The target was an N-acetyltransferase from Eubacterium.

Target sequence: MKGIESDEFIKEYINFLKTESVYKIFIMEKNEQIIAAMFVTMIRKVPKPNKKESYIAYLTNVYTLKEYRNQGVGTKMLSYIKNYLKQNRCENIIVWPSDKAIDWYARNGFKSENEILECEL

Starting nanobody, numbered sequentially along the chain: QVQLVESGGGLVQAGGSLRLSCAASGFTFGFNITGWYRQAPGKEREFVAAIENFNGATYYADSVKGRFTISRDNAKNTVYLQMNSLKPEDTAVYYCAVLILAVVTGRLYPLYWGQGTQVTVSS

Folding the sequences together gives this model.
């Protein structure tokens, strides 16, 4: 969101937050100021007989205010989010990271060795 | 249009009961936290109760614990506040809100409010 500041985009973004029920928004505060946010999309897996419903989480919109970066904020948030998701029938967390963030995700337990395939359309 | 619509307010004698409803229009409660706040004349809005729509976990202010019950009906996209043993001190405008949770501190931030419904408890 940094660098995208038009009033029309901000209005559209707020409306998106109001209308999308599959997103869980997590924030972190310090001194009563919101300093970071992470969004999680909860993807319900197709029901199977005799199984409780379960989810895959897609992590997006990871942002920390510039003055709070590189201070462990994202790591603390992610630790909390992992625990929350584990307690709420979530089987995995997936992310489509920027190149610059790959090492940070790896340090936080994300693995790139998997069988996920993508097809560009 | 996205909105929260409260209903069920009114006038009731002390000791009576009311059930408030909060229906979401234009969105589904889903994984949100939904809560009730109230505001008496000349006072700040104060937290009453909240429910995690997904897992059913509930939270109550001490002043209403044991008398009020929050619940949800996900099929009807509606959250309810059952208010029993009402007291004149419960007189207020009651607001439904969608809330987000601040990690670590556990503070609830209202993202979005309904228009409110008046509850008046006579002695």
């Amino acid at each position: 969101m940094k660098g995208i500041e038009s009033d029309e985009f901000i209005k559209e973004y707020i409306n998106f937050l109001k209308t999308e029920s599959v997103y869980k928004i997590f924030i972190m505060e310090k001194n009563e100021q919101i300093i970071a946010a992470m969004f999680v999309t909860m993807i319900r897996k197709v029901p199977k007989p005799n199984k409780k419903e379960s989810y895959i989480a897609y992590l997006t919109n990871v942002y920390t205010l510039k003055e709070y970066r590189n201070q462990g904020v994202g790591t603390k948030m992610l630790s909390y989010i992992k625990n929350y998701l584990k307690q709420n029938r979530c089987e995995n967390i997936i992310v489509w990271p920027s190149d610059k963030a790959i090492d940070w995700y790896a340090r936080n337990g994300f693995k790139s060795e998997n069988e996920i395939l993508e097809c560009e359309l | 249009q996205v909105q929260l619509v409260e209903s069920g307010g009114g006038l009731v004698q002390a000791g009576g009961s009311l059930r408030l409803s909060c229906a979401a229009s234009g969105f589904t409660f889903g994984f949100n936290i939904t809560g009730w706040y109230r505001q008496a004349p000349g006072k700040e809005r104060e937290f009453v109760a909240a429910i995690e729509n997904f897992n059913g976990a509930t939270y109550y202010a001490d002043s209403v614990k044991g008398r009020f019950t929050i619940s949800r009906d996900n099929a009807k996209n509606t959250v309810y506040l059952q208010m029993n043993s009402l007291k004149p001190e419960d007189t207020a405008v009651y607001y439904c809100a969608v809330l987000i949770l601040a990690v670590v501190t556990g503070r609830l931030y209202p993202l979005y409010w309904g228009q409110g419904t008046q509850v008046t408890v006579s002695s």

All structures and binding outcomes described here were computed rather than measured.

## Variant 1: L99V, V103I, L108P

The CDR3 replacements L99V, V103I and L108P were flagged as a predicted affinity gain, and this variant became the incumbent, the best design so far. Like valine, I103 formed a backbone hydrogen bond with target I27 and lay against M28, M77 and Y80, although contact with F26 lapsed. The larger side chain may have filled this hydrophobic patch better, but V99 and P108, neither in steady contact, could also have helped by shaping the loop.

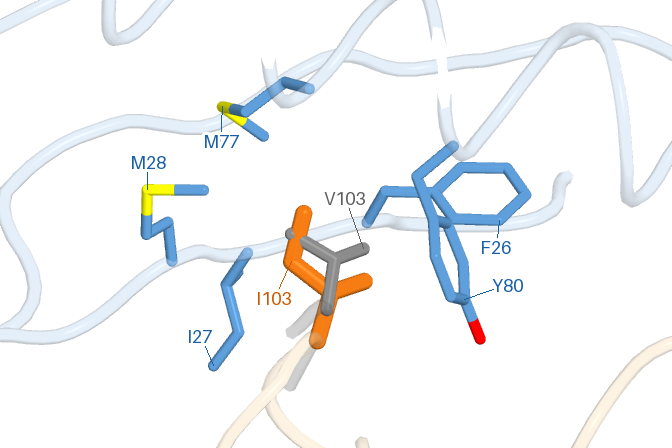
V103I beside target F26, I27, M28, M77 and Y80, with the old side chain gray, the new one orange and the target blue. The close-ups each come from a single predicted structure, whose polar contacts are dashed; the text goes by what most predictions agree on, which may be fewer bonds.

## Variant 2: F31L, F54Y

Engineered into the incumbent, F31L in CDR1 and F54Y in CDR2 loosened predicted binding. Both phenylalanines had rested against target Y55, and neither successor did. L31 added packing against target S21 and Y23, while Y54 left R89 and hydrogen-bonded to the N88 backbone. These contacts apparently could not compensate for the lost aromatic packing.

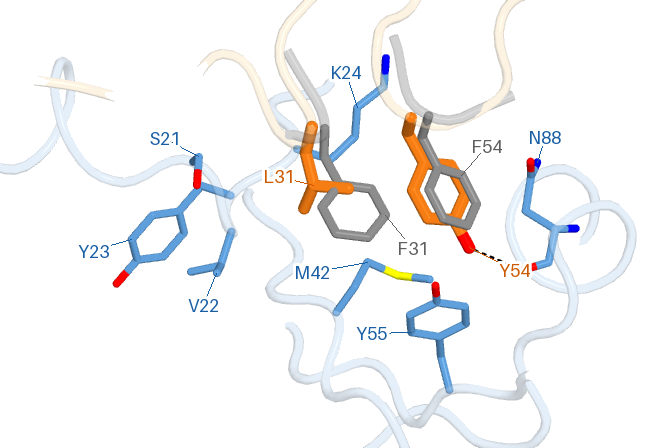
F31L and F54Y with target S21, V22, Y23, M42, Y55 and N88.

## Variant 3: G30F, I100R, Y112K

With G30F in CDR1 and I100R and Y112K in CDR3, the computed result was a large loss of binding relative to the incumbent. No reliable complex emerged. Binder I100 had covered the hydrophobic target residues I25 and I27, a poor setting for a charge, and Y112 had met target K18, which could repel lysine. Added bulk at position 30, near target S21, was another possible cause.

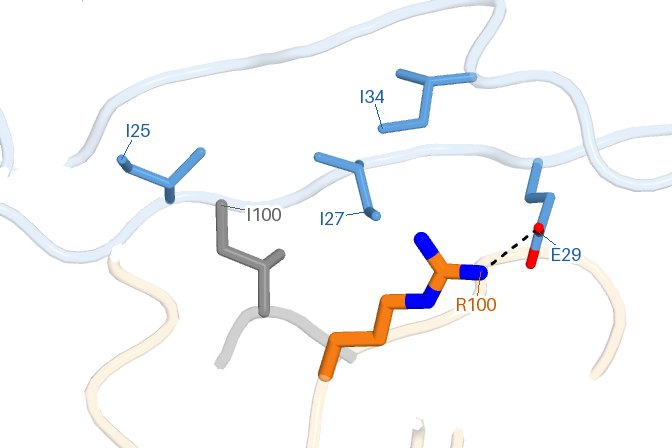
I100R with target I25, I27, E29 and I34.

## Variant 4: I100A, L101F

For the CDR3 variant I100A with L101F, the interface was predicted to bind far worse. A100 still reached target I25 and I27, while F101 formed backbone hydrogen bonds with both and leaned on F26. However, binder I103 lost target M28, and binder R107 lost its salt bridge to E29. Alanine's smaller hydrophobic surface, or a shifted loop, may have outweighed the new bonds.

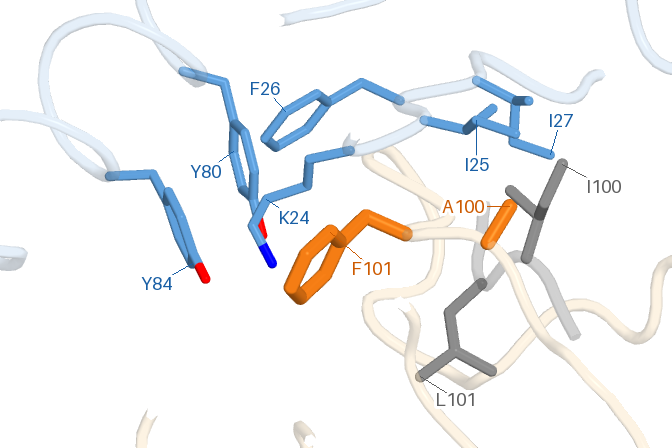
I100A and L101F with target I25, F26 and I27.

## Variant 5: T28I, F29G, N55G

T28I and F29G in CDR1, with N55G in CDR2, registered as a predicted affinity loss. Position 28 only grazed target S21 before and after, and position 29 lost a similar marginal contact. G55 gave up the hydrogen bond to target N88. Two new glycines may also have made the loops costlier to order.

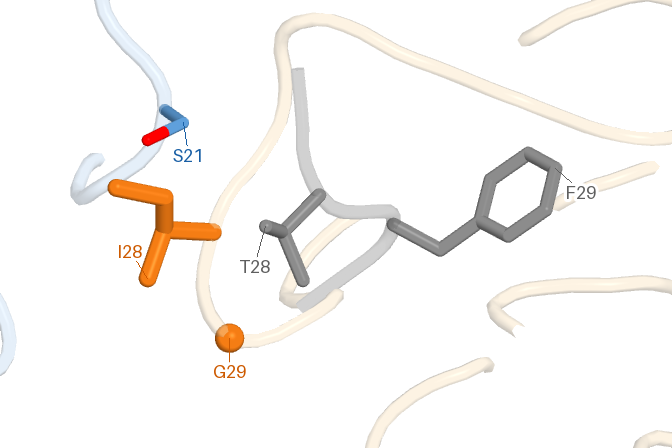
T28I and F29G near target S21, with the old binder superimposed on the new pose.

## Variant 6: I33Q, N55Y

Introducing I33Q in CDR1 and N55Y in CDR2 weakened modelled binding. The new tyrosine lay against target Q87 and N88 without asparagine's hydrogen bond, and binder Q33 lost isoleucine's faint contact with target K24. Binder F31 and E52 gained interactions with K24, so the contacts did not clearly explain the decline.

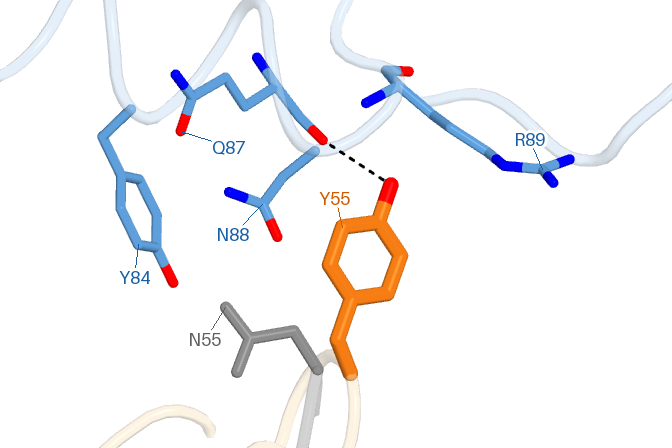
N55Y with target Y84, Q87, N88 and R89.

## Variant 7: I100F, V104P, Y109T

When I100F, V104P and Y109T were examined in CDR3, predicted binding fell far below the incumbent's. The nanobody could not be placed with confidence. Its Y109 had covered target I27, E29 and I34 and hydrogen-bonded to E29, a span probably beyond threonine. Crowding by F100 or backbone distortion by P104 could also have contributed.

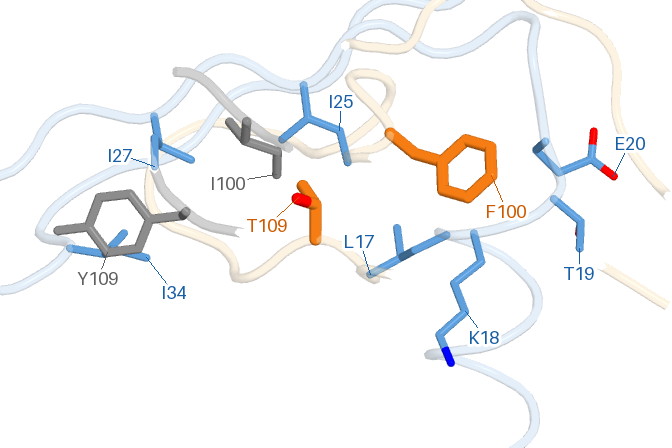
Y109T and I100F, superimposed on the earlier design's pose, with target K18, I25, I27 and I34.

## Variant 8: F27L, F31W, E52Q, L101I

With F27L, F31W, E52Q and L101I spread across the three CDRs, the interface was expected to bind far worse. The bound arrangement was uncertain, leaving the cause open. Tryptophan may have fitted poorly where binder F31 had met target V22, M42 and Y55. The replacements also put at risk F27's contact with target T19 and E52's hydrogen bond to target Y84.

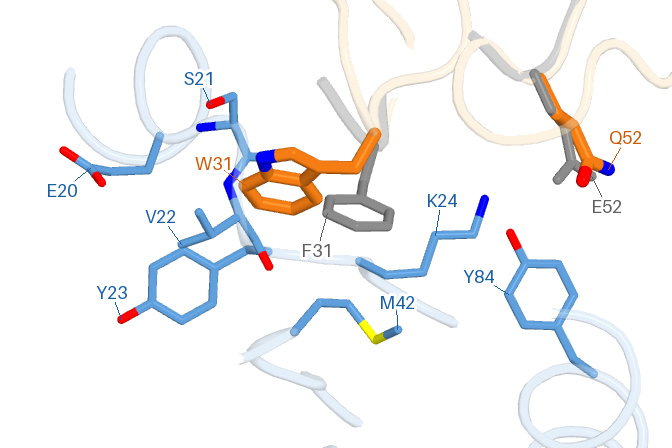
F31W and E52Q, overlaid on the earlier design's pose, with target V22, K24, M42 and Y84.

## Variant 9: I100L, I103F, Y109F, L111A

The CDR3 replacements I100L, I103F, Y109F and L111A were flagged as a large predicted affinity loss. No dependable pose was obtained. F103 may have been too bulky for the patch at target M28, M77 and Y80, and F109 lacked the hydroxyl for bonding to target E29, but no replacement was tested alone.

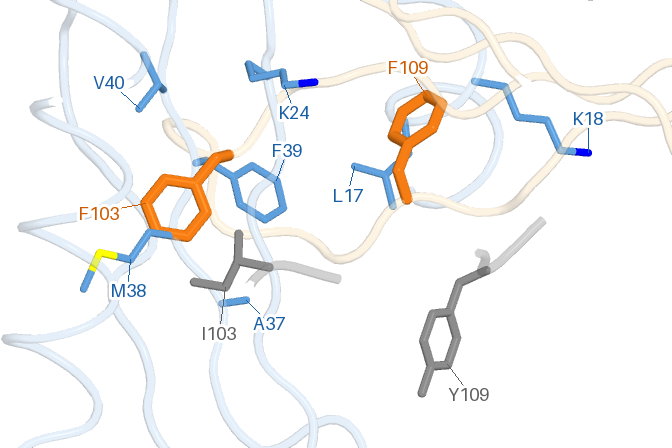
I103F and Y109F, placed on the earlier design's pose, with target L17, K18, K24 and F39.

## Variant 10: F27L, N55I

Built into the incumbent, F27L in CDR1 and N55I in CDR2 reduced predicted binding. Target T19 lost contact with both binder position 27 and framework V2. I55 touched target N88, but its side chain could not hydrogen-bond. Either loss may have mattered, despite a regained salt bridge between binder E52 and target K24.

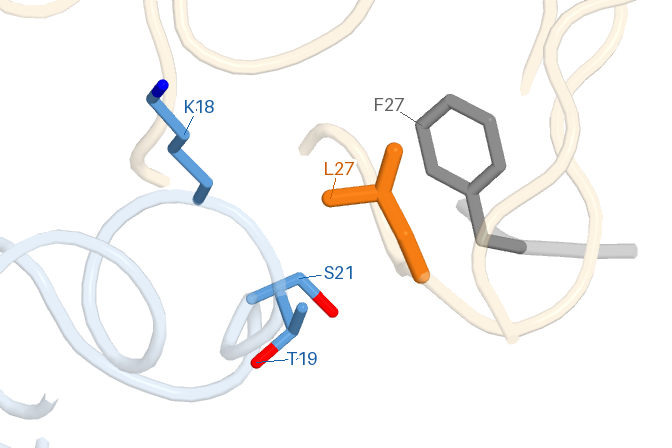
F27L with target K18, T19 and S21.

## Variant 11: N32D, V104N

For N32D in CDR1 and V104N in CDR3, the computed result was a gain in binding, and both were carried forward. V104 had only brushed target M28 and K76, whereas N104 settled against M28 and hydrogen-bonded to the E29 backbone. An amide satisfying an accessible backbone group was the likelier explanation, although binder D32, with no steady contact, could have acted indirectly.

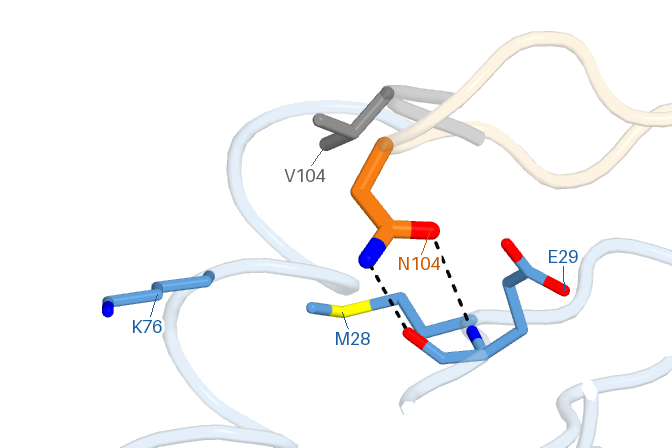
V104N with target M28, E29 and K76.

## Variant 12: I100V, Y109R

For the CDR3 variant I100V with Y109R, the interface was predicted to bind worse than the new incumbent's. The shorter V100 kept target I27 but lost I25. R109 retained packing against target I27 and I34, formed a salt bridge with E29 and bonded to the E32 backbone. These polar gains seemingly did not offset the thinner packing and the loss of contacts at target K18, T19 and S21.

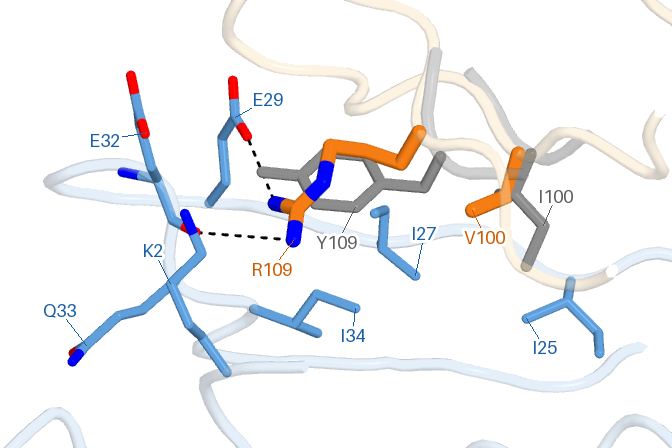
I100V and Y109R with target I25, I27, E29, E32 and I34.

## Variant 13: G26R, E52D

G26R in CDR1 and E52D in CDR2 registered as roughly neutral for predicted affinity, and the incumbent stood. R26 found no steady partner. The shorter D52 kept the hydrogen bond to target Y84 and added a salt bridge with K24, while binder F54 gained packing against M42 and Y84. Losses elsewhere, including binder N55's hydrogen bond to target N88, may have cancelled these gains.

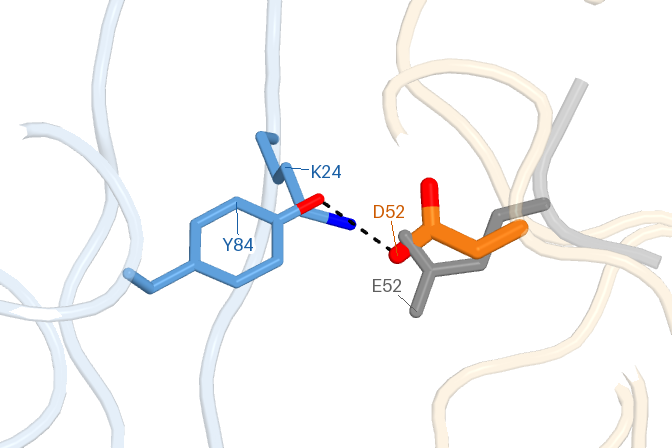
E52D with target K24 and Y84.

## Variant 14: G30S, E52D, I100L, L111Y

Engineered together across the three CDRs, G30S, E52D, I100L and L111Y tightened predicted binding and gave a new incumbent. S30 hydrogen-bonded to the backbone of target S21, which glycine had scarcely reached, and D52 again paired with target K24. L100 preserved packing against target I25 and I27, while Y111 made no lasting contact. Since E52D had brought no net gain alongside G26R, the serine bond or leucine's fit plausibly contributed, though neither was isolated.

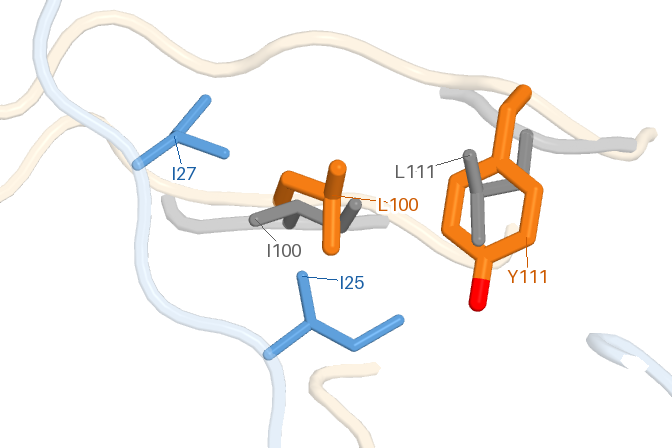
I100L and L111Y with target I25 and I27.

## Variant 15: A57S, L101M

With A57S in CDR2 and L101M in CDR3, computed binding was about level with the incumbent's, and neither was retained. Position 57 stayed out of steady contact and position 101 still only skimmed target I27, consistent with a small role for both side chains.

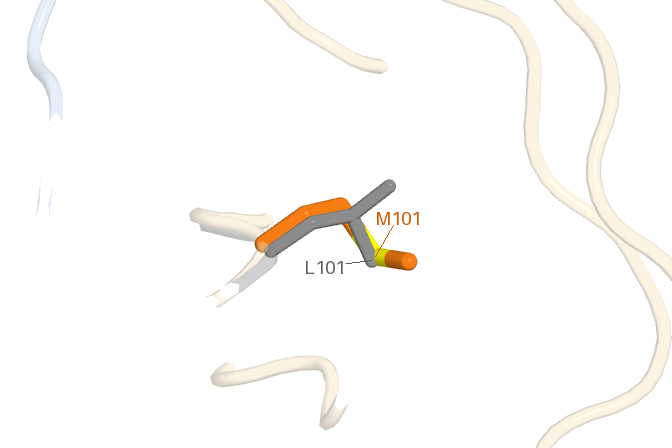
L101M, with no target residue near enough to be drawn.

## The resulting design and the target's preferences

Variant 14 was the best overall and was predicted to bind far better than the starting nanobody. It carried G30S, N32D, E52D, L99V, I100L, V103I, V104N, L108P and L111Y.

Final sequence: QVQLVESGGGLVQAGGSLRLSCAASGFTFSFDITGWYRQAPGKEREFVAAIDNFNGATYYADSVKGRFTISRDNAKNTVYLQMNSLKPEDTAVYYCAVVLLAINTGRPYPYYWGQGTQVTVSS

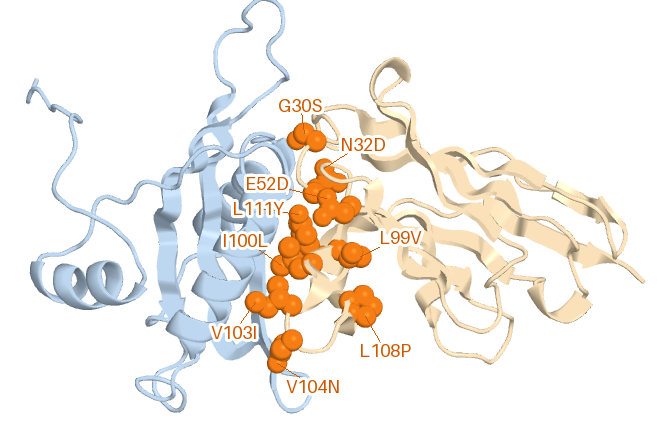
The final complex, with the target pale blue, the binder pale orange and side chains that differ from the start as orange spheres.

The predictions favored a CDR3 lying along target strand residues I25 to E29. This called for medium-sized aliphatic side chains: leucine or isoleucine at binder position 100, over target I25 and I27, and isoleucine at 103, against F26, M28, M77 and Y80. Around them, binder N104, T105 and Y109 hydrogen-bonded to target E29, and binder R107 paired with the acidic E29 and E32.

In the other loops, the predictions favored phenylalanines at binder positions 31 and 54, around target M42 and Y55, and at 27, against T19. They also favored an acidic residue at 52, facing target K24 and Y84, serine at 30 and asparagine at 55.

The changes to avoid were inferred from variants with several replacements, so each remains tentative. Predicted binding fell in variants with a small, charged or aromatic residue at 100 or phenylalanine at 103, and in every variant that replaced binder F27, F31, F54, N55 or Y109.